Interviewer: Our starting design is an antibody Fv, and its target is the PHA accumulation regulator DNA-binding N-terminal domain-containing protein from Methylobacterium.

Target sequence: MPRKKPQPILQLRRYAGSRLYDPDSKTYISAEDLQRFRMEGHRISVRDVETGQDVTEACINYRIH

Starting design: VH: EVQLVQSGAEVKKPGSSVKVSCKASGGTFSKHGYSWVRQAPGQGLEWMGVIIPILDETNYAQKFQGRVTITADESTSTAYMELSSLRSEDTAVYYCARHGEPGPPFSIEYWGQGTLVTVSS VL: NFMLTQPHSVSESPGKTVTISCTRSSGKIEYAGVQWYQQRPGSAPTTVIYEDKKRPSGVPDRFSGSIDSSSNSASLTISGLKTEDEADYYCQSLDDSNGYLVFGGGTKLTVL

The predicted pose of the binder on its target:
Amino acid sequence: MPRKKPQPILQLRRYAGSRLYDPDSKTYISAEDLQRFRMEGHRISVRDVETGQDVTEACINYRIH
Amino acid sequence: EVQLVQSGAEVKKPGSSVKVSCKASGGTFSKHGYSWVRQAPGQGLEWMGVIIPILDETNYAQKFQGRVTITADESTSTAYMELSSLRSEDTAVYYCARHGEPGPPFSIEYWGQGTLVTVSS
Amino acid sequence: NFMLTQPHSVSESPGKTVTISCTRSSGKIEYAGVQWYQQRPGSAPTTVIYEDKKRPSGVPDRFSGSIDSSSNSASLTISGLKTEDEADYYCQSLDDSNGYLVFGGGTKLTVL
Repeated sequence: MPRKKPQPILQLRRYAGSRLYDPDSKTYISAEDLQRFRMEGHRISVRDVETGQDVTEACINYRIH
Repeated sequence: EVQLVQSGAEVKKPGSSVKVSCKASGGTFSKHGYSWVRQAPGQGLEWMGVIIPILDETNYAQKFQGRVTITADESTSTAYMELSSLRSEDTAVYYCARHGEPGPPFSIEYWGQGTLVTVSS
Repeated sequence: NFMLTQPHSVSESPGKTVTISCTRSSGKIEYAGVQWYQQRPGSAPTTVIYEDKKRPSGVPDRFSGSIDSSSNSASLTISGLKTEDEADYYCQSLDDSNGYLVFGGGTKLTVL
């Protein structure tokens, strides 16, 4: 059986402190889209464009309780 | 092919309001930013604000805060700009502008044809 | 908040080269990038440069853009100047702190 390829990391940018953008699809990403991608098993990386910092944890730390 | 088609020219009295429409064809309407930019006669481009429907975000230039309302109707792929308490200095051509491709999400790729709004007694 | 400052007007002869500057008053110009728009009389603007130096499809390669970090400025350069290049030119950037689009004051290019 062929081995499955690992899913690529979804590399997003954050503009203006809140606007998530996918440079590959060239579209903004809503909070609902982000949650859907996480539930589908996508790995996510977010870089803030002003600071250059990795802000992934801040962006995905919304928790459903 | 993306096109932005705006509503026609309007003549308004001081103190009234105007609402300009901008119908987008082609592409995915809600996933982009739509700015409104005006240009008074003989003057430069002045950014008024933006709506980003998928983010549920509107953002207005401080000068227009309290007088401008920017909305979007996703079912018709139409953005709207309403400016209230009109004055003679609001006489301008009003452009809608879609952000994005091929540039970054704050670059403008598509401009509407412009809507002349004339405010006179 | 910052301003983008452009010369009010420039002029040059057909076939020559002109450069239009755009100076950012605070914050580094290279972080957000710079767009350039051309507006011919009576027409809506069109994009001629995005992300400092990239050209949209259909824009001739005689239009070029650059950044000078030491002077905190961008430049639009038009070589082989043609009479149809006579237009107003605007630079634009993003104020990342508030999400505003910032336009320069515009430069009228006259081709003599």

How does the antibody sit on the target?

Designer: The predictions give it no dependable placement. All structures and binding effects here are computed, and none has been checked by experiment. Numbering is sequential along each chain, with VH and VL marking the antibody's heavy and light chains.

Interviewer: Might the VH E101H variant be expected to bind more poorly?

Designer: No, predicted binding is similar, so the starting design stays. Histidine removes a negative charge from CDR-H3, the third heavy-chain binding loop, but neither version sits reliably enough to assign contacts.

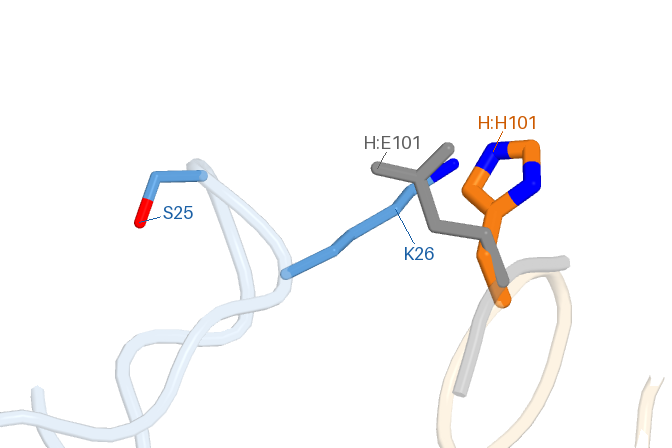
VH E101H near target Ser25 and Lys26, with the old side chain gray, the new one orange and target residues blue. Each close-up shows one of several predicted models, with close polar atoms joined by dashes; the description keeps to bonds found in a majority of the models.

Interviewer: How should VL Y31L rank against the starting design?

Designer: About level in predicted binding, and it is not kept. An aromatic ring in CDR-L1 gives way to a smaller aliphatic side chain, and the placement remains uncertain.

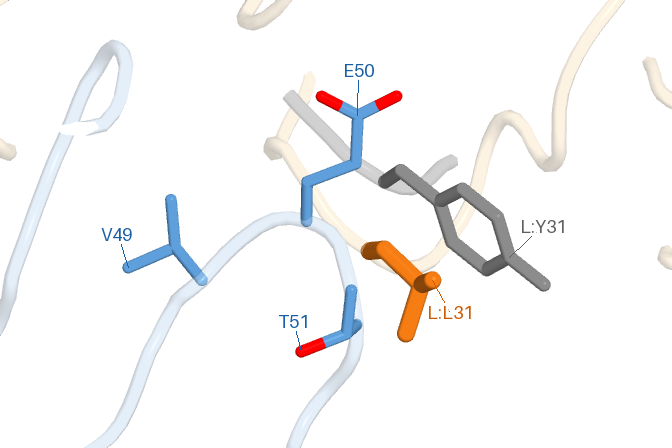
VL Y31L with target Val49, Glu50 and Thr51.

Interviewer: Is binding preserved with VH I52V, VH I54V and VL D96T?

Designer: No, it is predicted to fall. Both CDR-H2 isoleucines lose a carbon, and CDR-L3 loses a charge. Without a settled structure, I cannot say which matters.

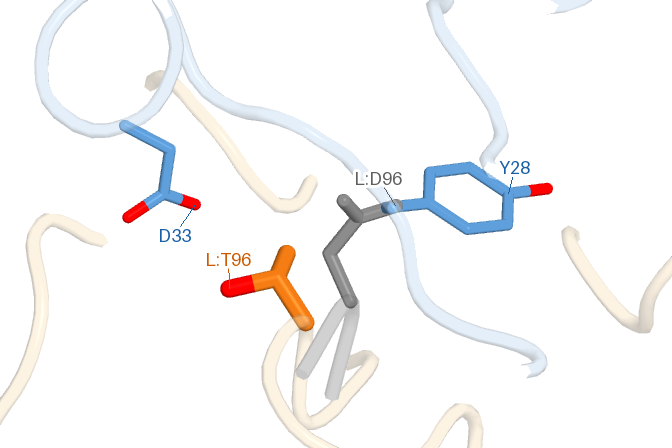
VL D96T with target Tyr28 and Asp33, the old binder overlaid on the new pose.

Interviewer: Might VH I52E alone be expected to weaken binding?

Designer: Yes, poorer binding is expected. Glutamate puts a charge where a branched hydrocarbon was. The position may prefer a nonpolar side chain, though there are no trustworthy contacts here to support that inference.

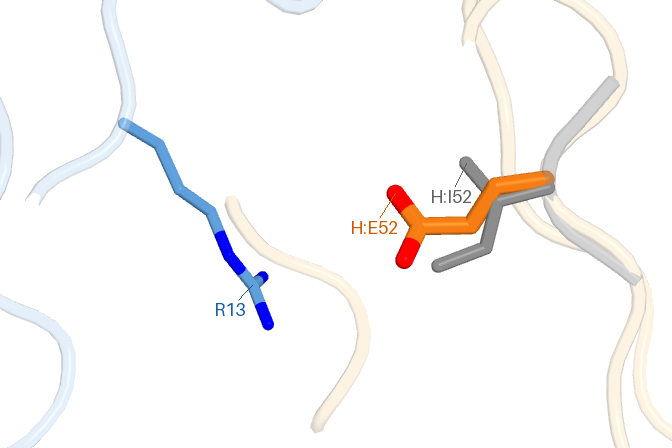
VH I52E with target Arg13, the old binder overlaid on the new pose.

Interviewer: Where should a variant with VH I52W, I54P and E57D rank?

Designer: Below the starting design in predicted binding. CDR-H2 receives a bulky ring, a backbone-restricting proline and a shorter acid all at once. The pose is unresolved, and any of them could be responsible.

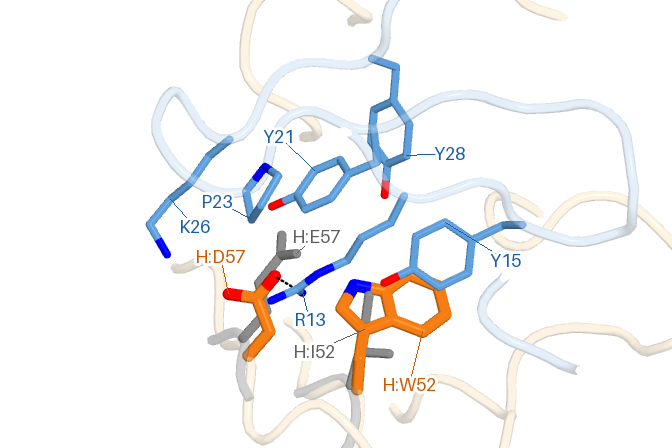
VH E57D and I52W with target Arg13, Tyr15, Tyr21, Pro23, Lys26 and Tyr28, the old binder overlaid on the new pose.

Interviewer: Does binding hold up with VH I54Y and VL G99Y?

Designer: No, modeled binding is reduced. Both tyrosines need extra room, and replacing glycine limits backbone freedom, but the placement is too uncertain to establish a cause.

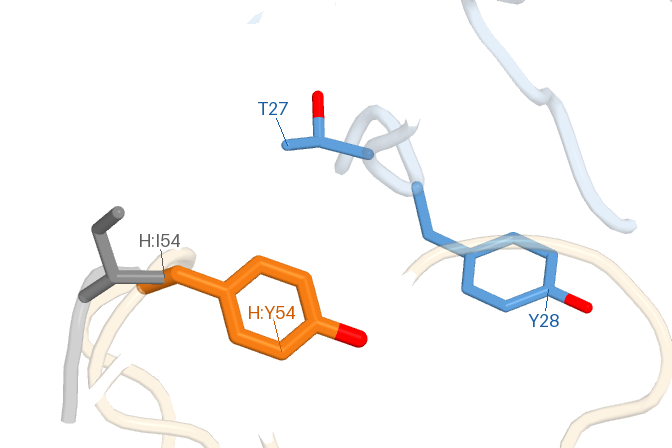
VH I54Y with target Thr27 and Tyr28, the old binder overlaid on the new pose.

Interviewer: Would you expect poorer binding from VH I54L, G103Y and P105L?

Designer: Yes, that is the prediction. Replacing a glycine and a proline could reshape CDR-H3, while leucine shifts the side-chain branching in CDR-H2. No reliable contacts distinguish these possibilities.

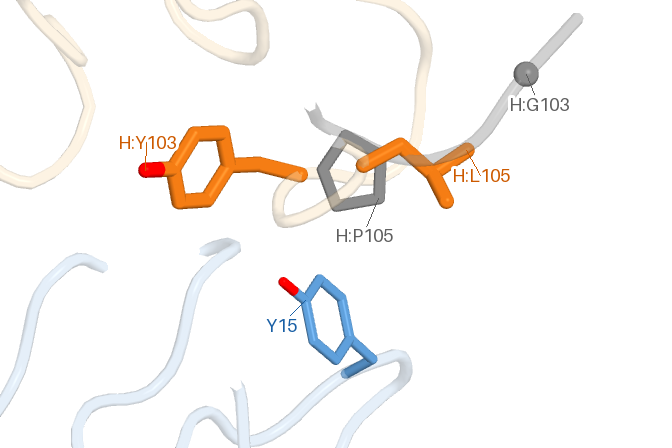
VH P105L and G103Y with target Tyr15, the old binder overlaid on the new pose.

Interviewer: How should VH I52L with P105F compare?

Designer: It ranks below the starting design in computed binding. Both new side chains are hydrophobic, so offering greasy surface seems insufficient by itself. Again, no clear pose emerges.

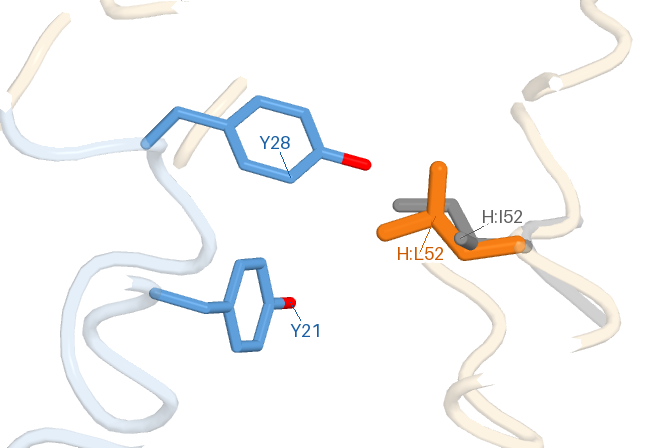
VH I52L with target Tyr21 and Tyr28, the old binder overlaid on the new pose.

Interviewer: Is binding preserved in the VH E57R variant?

Designer: No, it is expected to weaken, so the starting design remains the best design so far. Reversing this charge might be unfavorable near a positive patch on the target, but the uncertain placement leaves that a guess.

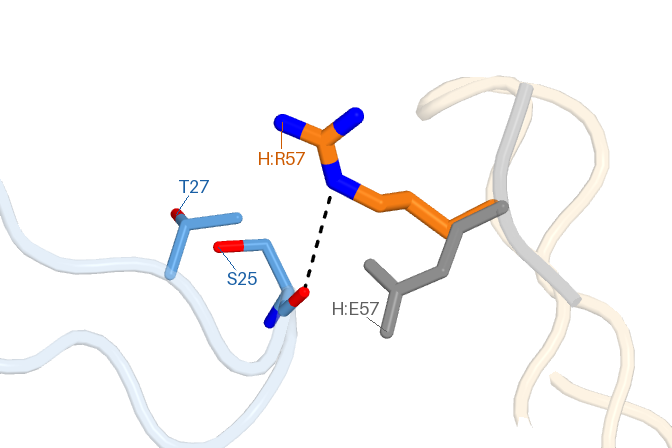
VH E57R with target Ser25 and Thr27, the old binder overlaid on the new pose.

Interviewer: Might VH K31R, VH N59D and VL D96L together bind more poorly?

Designer: No, predicted binding improves, and all three carry forward. The antibody now has a credible placement. VH Arg31 in CDR-H1 rests against target Thr27, hydrogen-bonds to the backbone of target Tyr28 and forms a salt bridge with target Asp33, although the target's like-charged Arg36 is close. VH Asp59 in CDR-H2 pairs its negative charge with target Arg19. VL Leu96 lies against target Val49 and Glu50, where the former aspartate might have been repelled. Each is plausible, but their contributions cannot be separated.

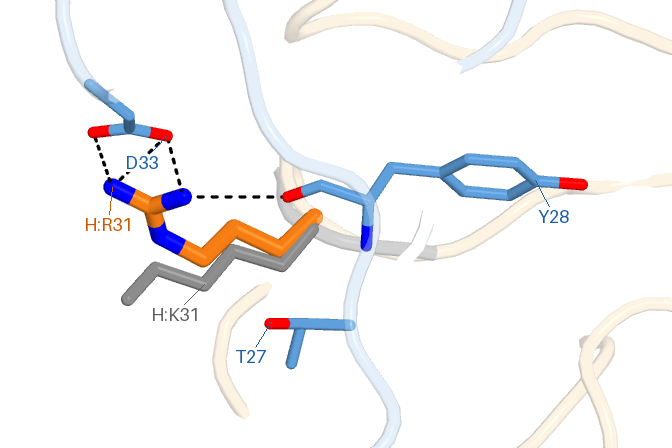
VH K31R with target Thr27, Tyr28 and Asp33.

Interviewer: How should VH R31K, VH I52V and VL S97G rank against that design?

Designer: Below it in predicted binding, and the pose becomes uncertain. Lysine keeps the charge of VH Arg31 but lacks its broad hydrogen-bonding group. Valine shortens VH Ile52, which lies against target Arg19 and Tyr28. VL Ser97 only grazes target Ala16 and Glu50, though glycine could loosen its loop. Even conservative substitutions can apparently disturb this fit.

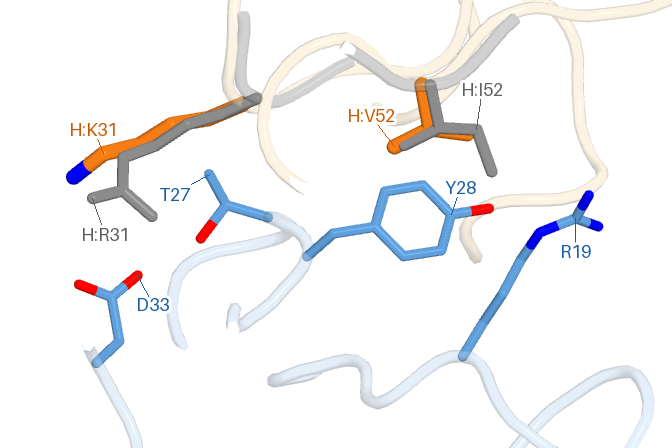
VH R31K and I52V with target Arg19, Thr27, Tyr28 and Asp33.

Interviewer: Is binding maintained with VH L55H and P102E?

Designer: No, it is predicted to drop, with no dependable placement left. VH Leu55 nestles against target Arg19 and Tyr28, and the more polar histidine may suit that surface less well. VH Pro102 just brushes target Lys26. A glutamate there might seem a natural partner for the lysine, but no such pairing can be established.

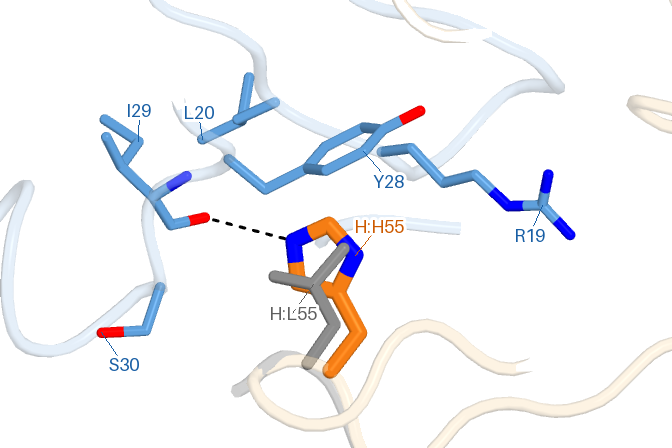
VH L55H with target Arg19, Leu20, Tyr28, Ile29 and Ser30.

Interviewer: Might VH E57N, P102Y and P105Y be expected to weaken binding?

Designer: Yes, weaker binding is expected. Beforehand, VH Glu57 hydrogen-bonds to target Ser18 and forms a salt bridge with target Arg19, while VH Pro105 sits against target Tyr15, Tyr21 and Tyr28. Asparagine cannot keep the salt bridge, and exchanging compact prolines for tyrosines may distort CDR-H3. The variant's pose is too doubtful to tell.

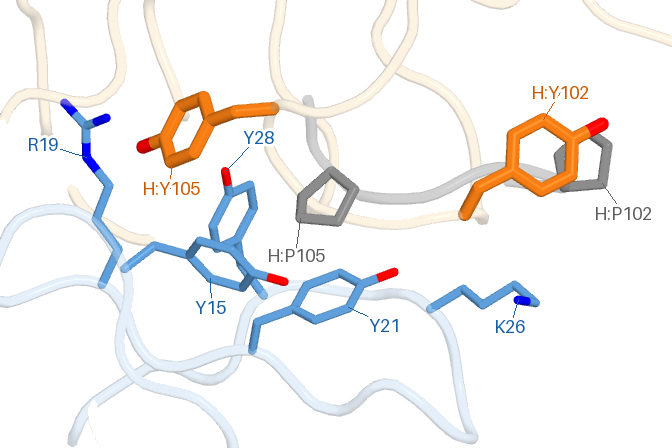
VH P105Y and P102Y with target Tyr15, Arg19, Tyr21, Lys26 and Tyr28, the variant overlaid on the earlier pose.

Interviewer: Where should VH Y34I rank against the best design so far?

Designer: Above it in predicted binding, so it is kept. Neither tyrosine nor isoleucine at this CDR-H1 position touches the target consistently, so contacts do not explain the gain. An indirect effect on how the loops are supported is possible.

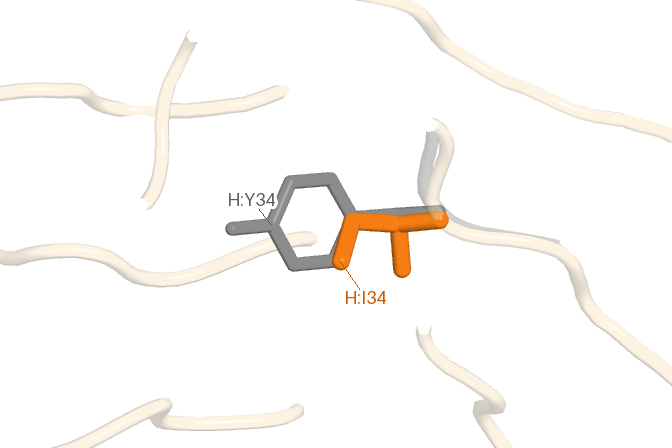
VH Y34I, with no target residue near enough to draw.

Interviewer: Is binding preserved with VH E57L and E109Q?

Designer: Preserved and greatly improved, according to the predictions, and both carry forward. VH Leu57 gives up the glutamate's hydrogen bond to target Ser18 and salt bridge with target Arg19, and instead leans against that arginine. Arginine offers a hydrocarbon stem as well as a charge, and leucine could cover it without the cost of stripping water from an acid. VH position 109 in CDR-H3 has no persistent target contact before or after, but neutralizing it may matter too, so the credit belongs to the pair.

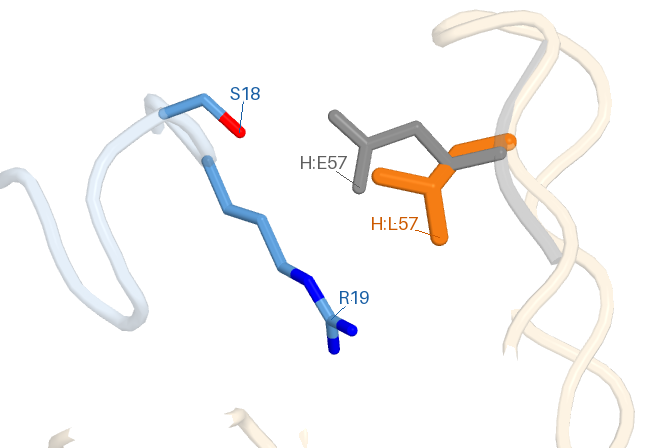
VH E57L with target Ser18 and Arg19.

Interviewer: Would you expect VH P104E, VL L96I and VL G99Y to bind more poorly?

Designer: Yes, modeled binding is poorer, despite new contacts. VH Pro104 only skims target Lys26, whereas glutamate there forms a salt bridge with target Arg13 and a hydrogen bond to target Tyr15. VL Tyr99 turns the glycine's glancing contacts into packing against target Tyr15, Ala16 and Glu50, with a hydrogen bond to the last.

However, VL Ile96 loses the leucine's backbone-to-backbone hydrogen bond with target Ala16 and its packing against target Val49 and Glu50. VH Ile52 also loses its packing against target Arg19. Those losses may outweigh the additions.

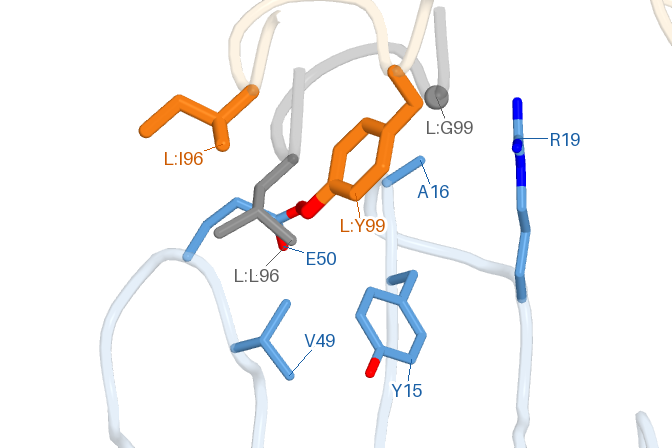
VL G99Y and L96I with target Tyr15, Ala16, Arg19, Val49 and Glu50.

Interviewer: How should VH H99E with F106I rank?

Designer: Above the best design so far in predicted binding, and both are kept. VH Glu99 lightly touches target Tyr28, where histidine has no lasting contact. VH Ile106 retains the phenylalanine's contact with target Tyr15 but not Tyr21.

The neighbors in CDR-H3 change partners too. VH Glu101 gains a salt bridge with target Lys26, and VH Pro102 settles against target Tyr21 and Lys26, while VH Pro105 releases target Tyr21 and Tyr28. I infer that the loop fits better as a whole, though neither substitution is isolated.

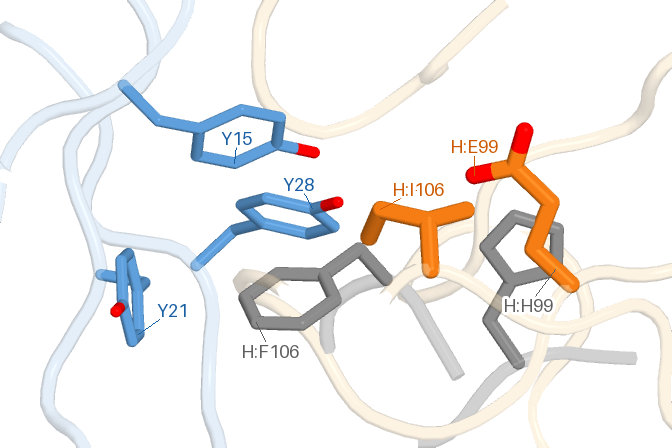
VH F106I and H99E with target Tyr15, Tyr21 and Tyr28.

Interviewer: Is binding preserved in the VH I106L variant?

Designer: Yes, predicted binding is essentially unchanged, and isoleucine stays. Either isomer rests against target Tyr15. With leucine, VH Pro104 loses its packing against target Tyr15 and Tyr21, apparently at little net cost.

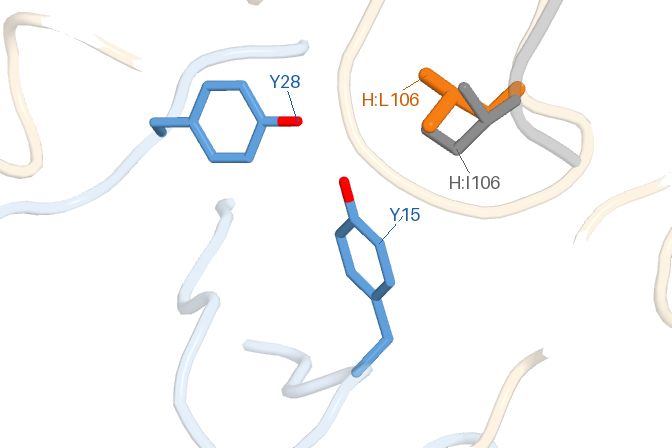
VH I106L with target Tyr15 and Tyr28.

Interviewer: Which design comes out best overall?

Designer: The one carrying VH K31R, Y34I, E57L, N59D, H99E, F106I and E109Q, plus VL D96L. It is predicted to bind far better than the starting design, and its interface is modeled with confidence.

Final design: VH: EVQLVQSGAEVKKPGSSVKVSCKASGGTFSRHGISWVRQAPGQGLEWMGVIIPILDLTDYAQKFQGRVTITADESTSTAYMELSSLRSEDTAVYYCAREGEPGPPISIQYWGQGTLVTVSS VL: NFMLTQPHSVSESPGKTVTISCTRSSGKIEYAGVQWYQQRPGSAPTTVIYEDKKRPSGVPDRFSGSIDSSSNSASLTISGLKTEDEADYYCQSLDLSNGYLVFGGGTKLTVL

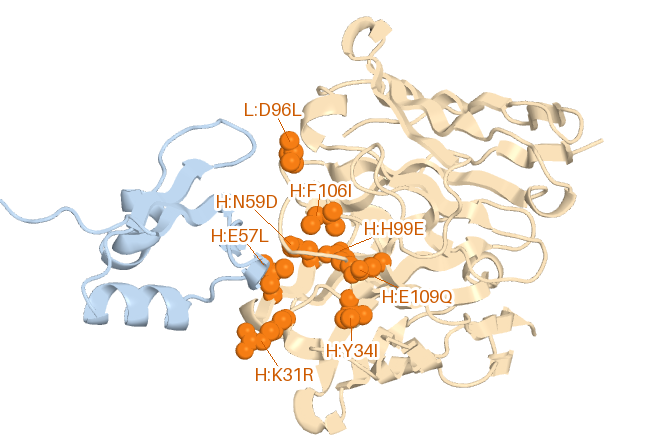
The whole final complex, with the target pale blue, the binder pale orange and side chains that differ from the start as orange spheres.

Interviewer: What does this target want from a binder?

Designer: The predictions favor aliphatic side chains around target Arg19 and Tyr28. VH Ile52 and Leu55 touch both, VH Ile54 meets the tyrosine, and VH Leu57 covers the arginine, while an acid, VH Asp59, answers its charge.

In CDR-H3, they favor compact nonpolar residues against the target's tyrosines. VH Pro102 lies against target Tyr21, Lys26, Thr27 and Tyr28, and VH Pro104 against target Tyr15, Tyr21 and Val49. Isoleucine or leucine at VH 106 meets target Tyr15, and acidic VH Glu101 pairs with target Lys26. From the light chain, VL Leu96 contacts target Glu50 and bonds through its backbone to target Ala16. Isoleucine at VH 34 is favored even without steady contact.

The predictions disfavor glutamate at VH 52 and arginine at VH 57, at least in the starting design. Variants that otherwise replace VH Ile52, Ile54, Leu55, the CDR-H3 prolines or VL Leu96 also fare worse, though always with several substitutions together. Overall, they favor close nonpolar packing beside well-placed acids, and caution against adding contacts at the expense of that fit.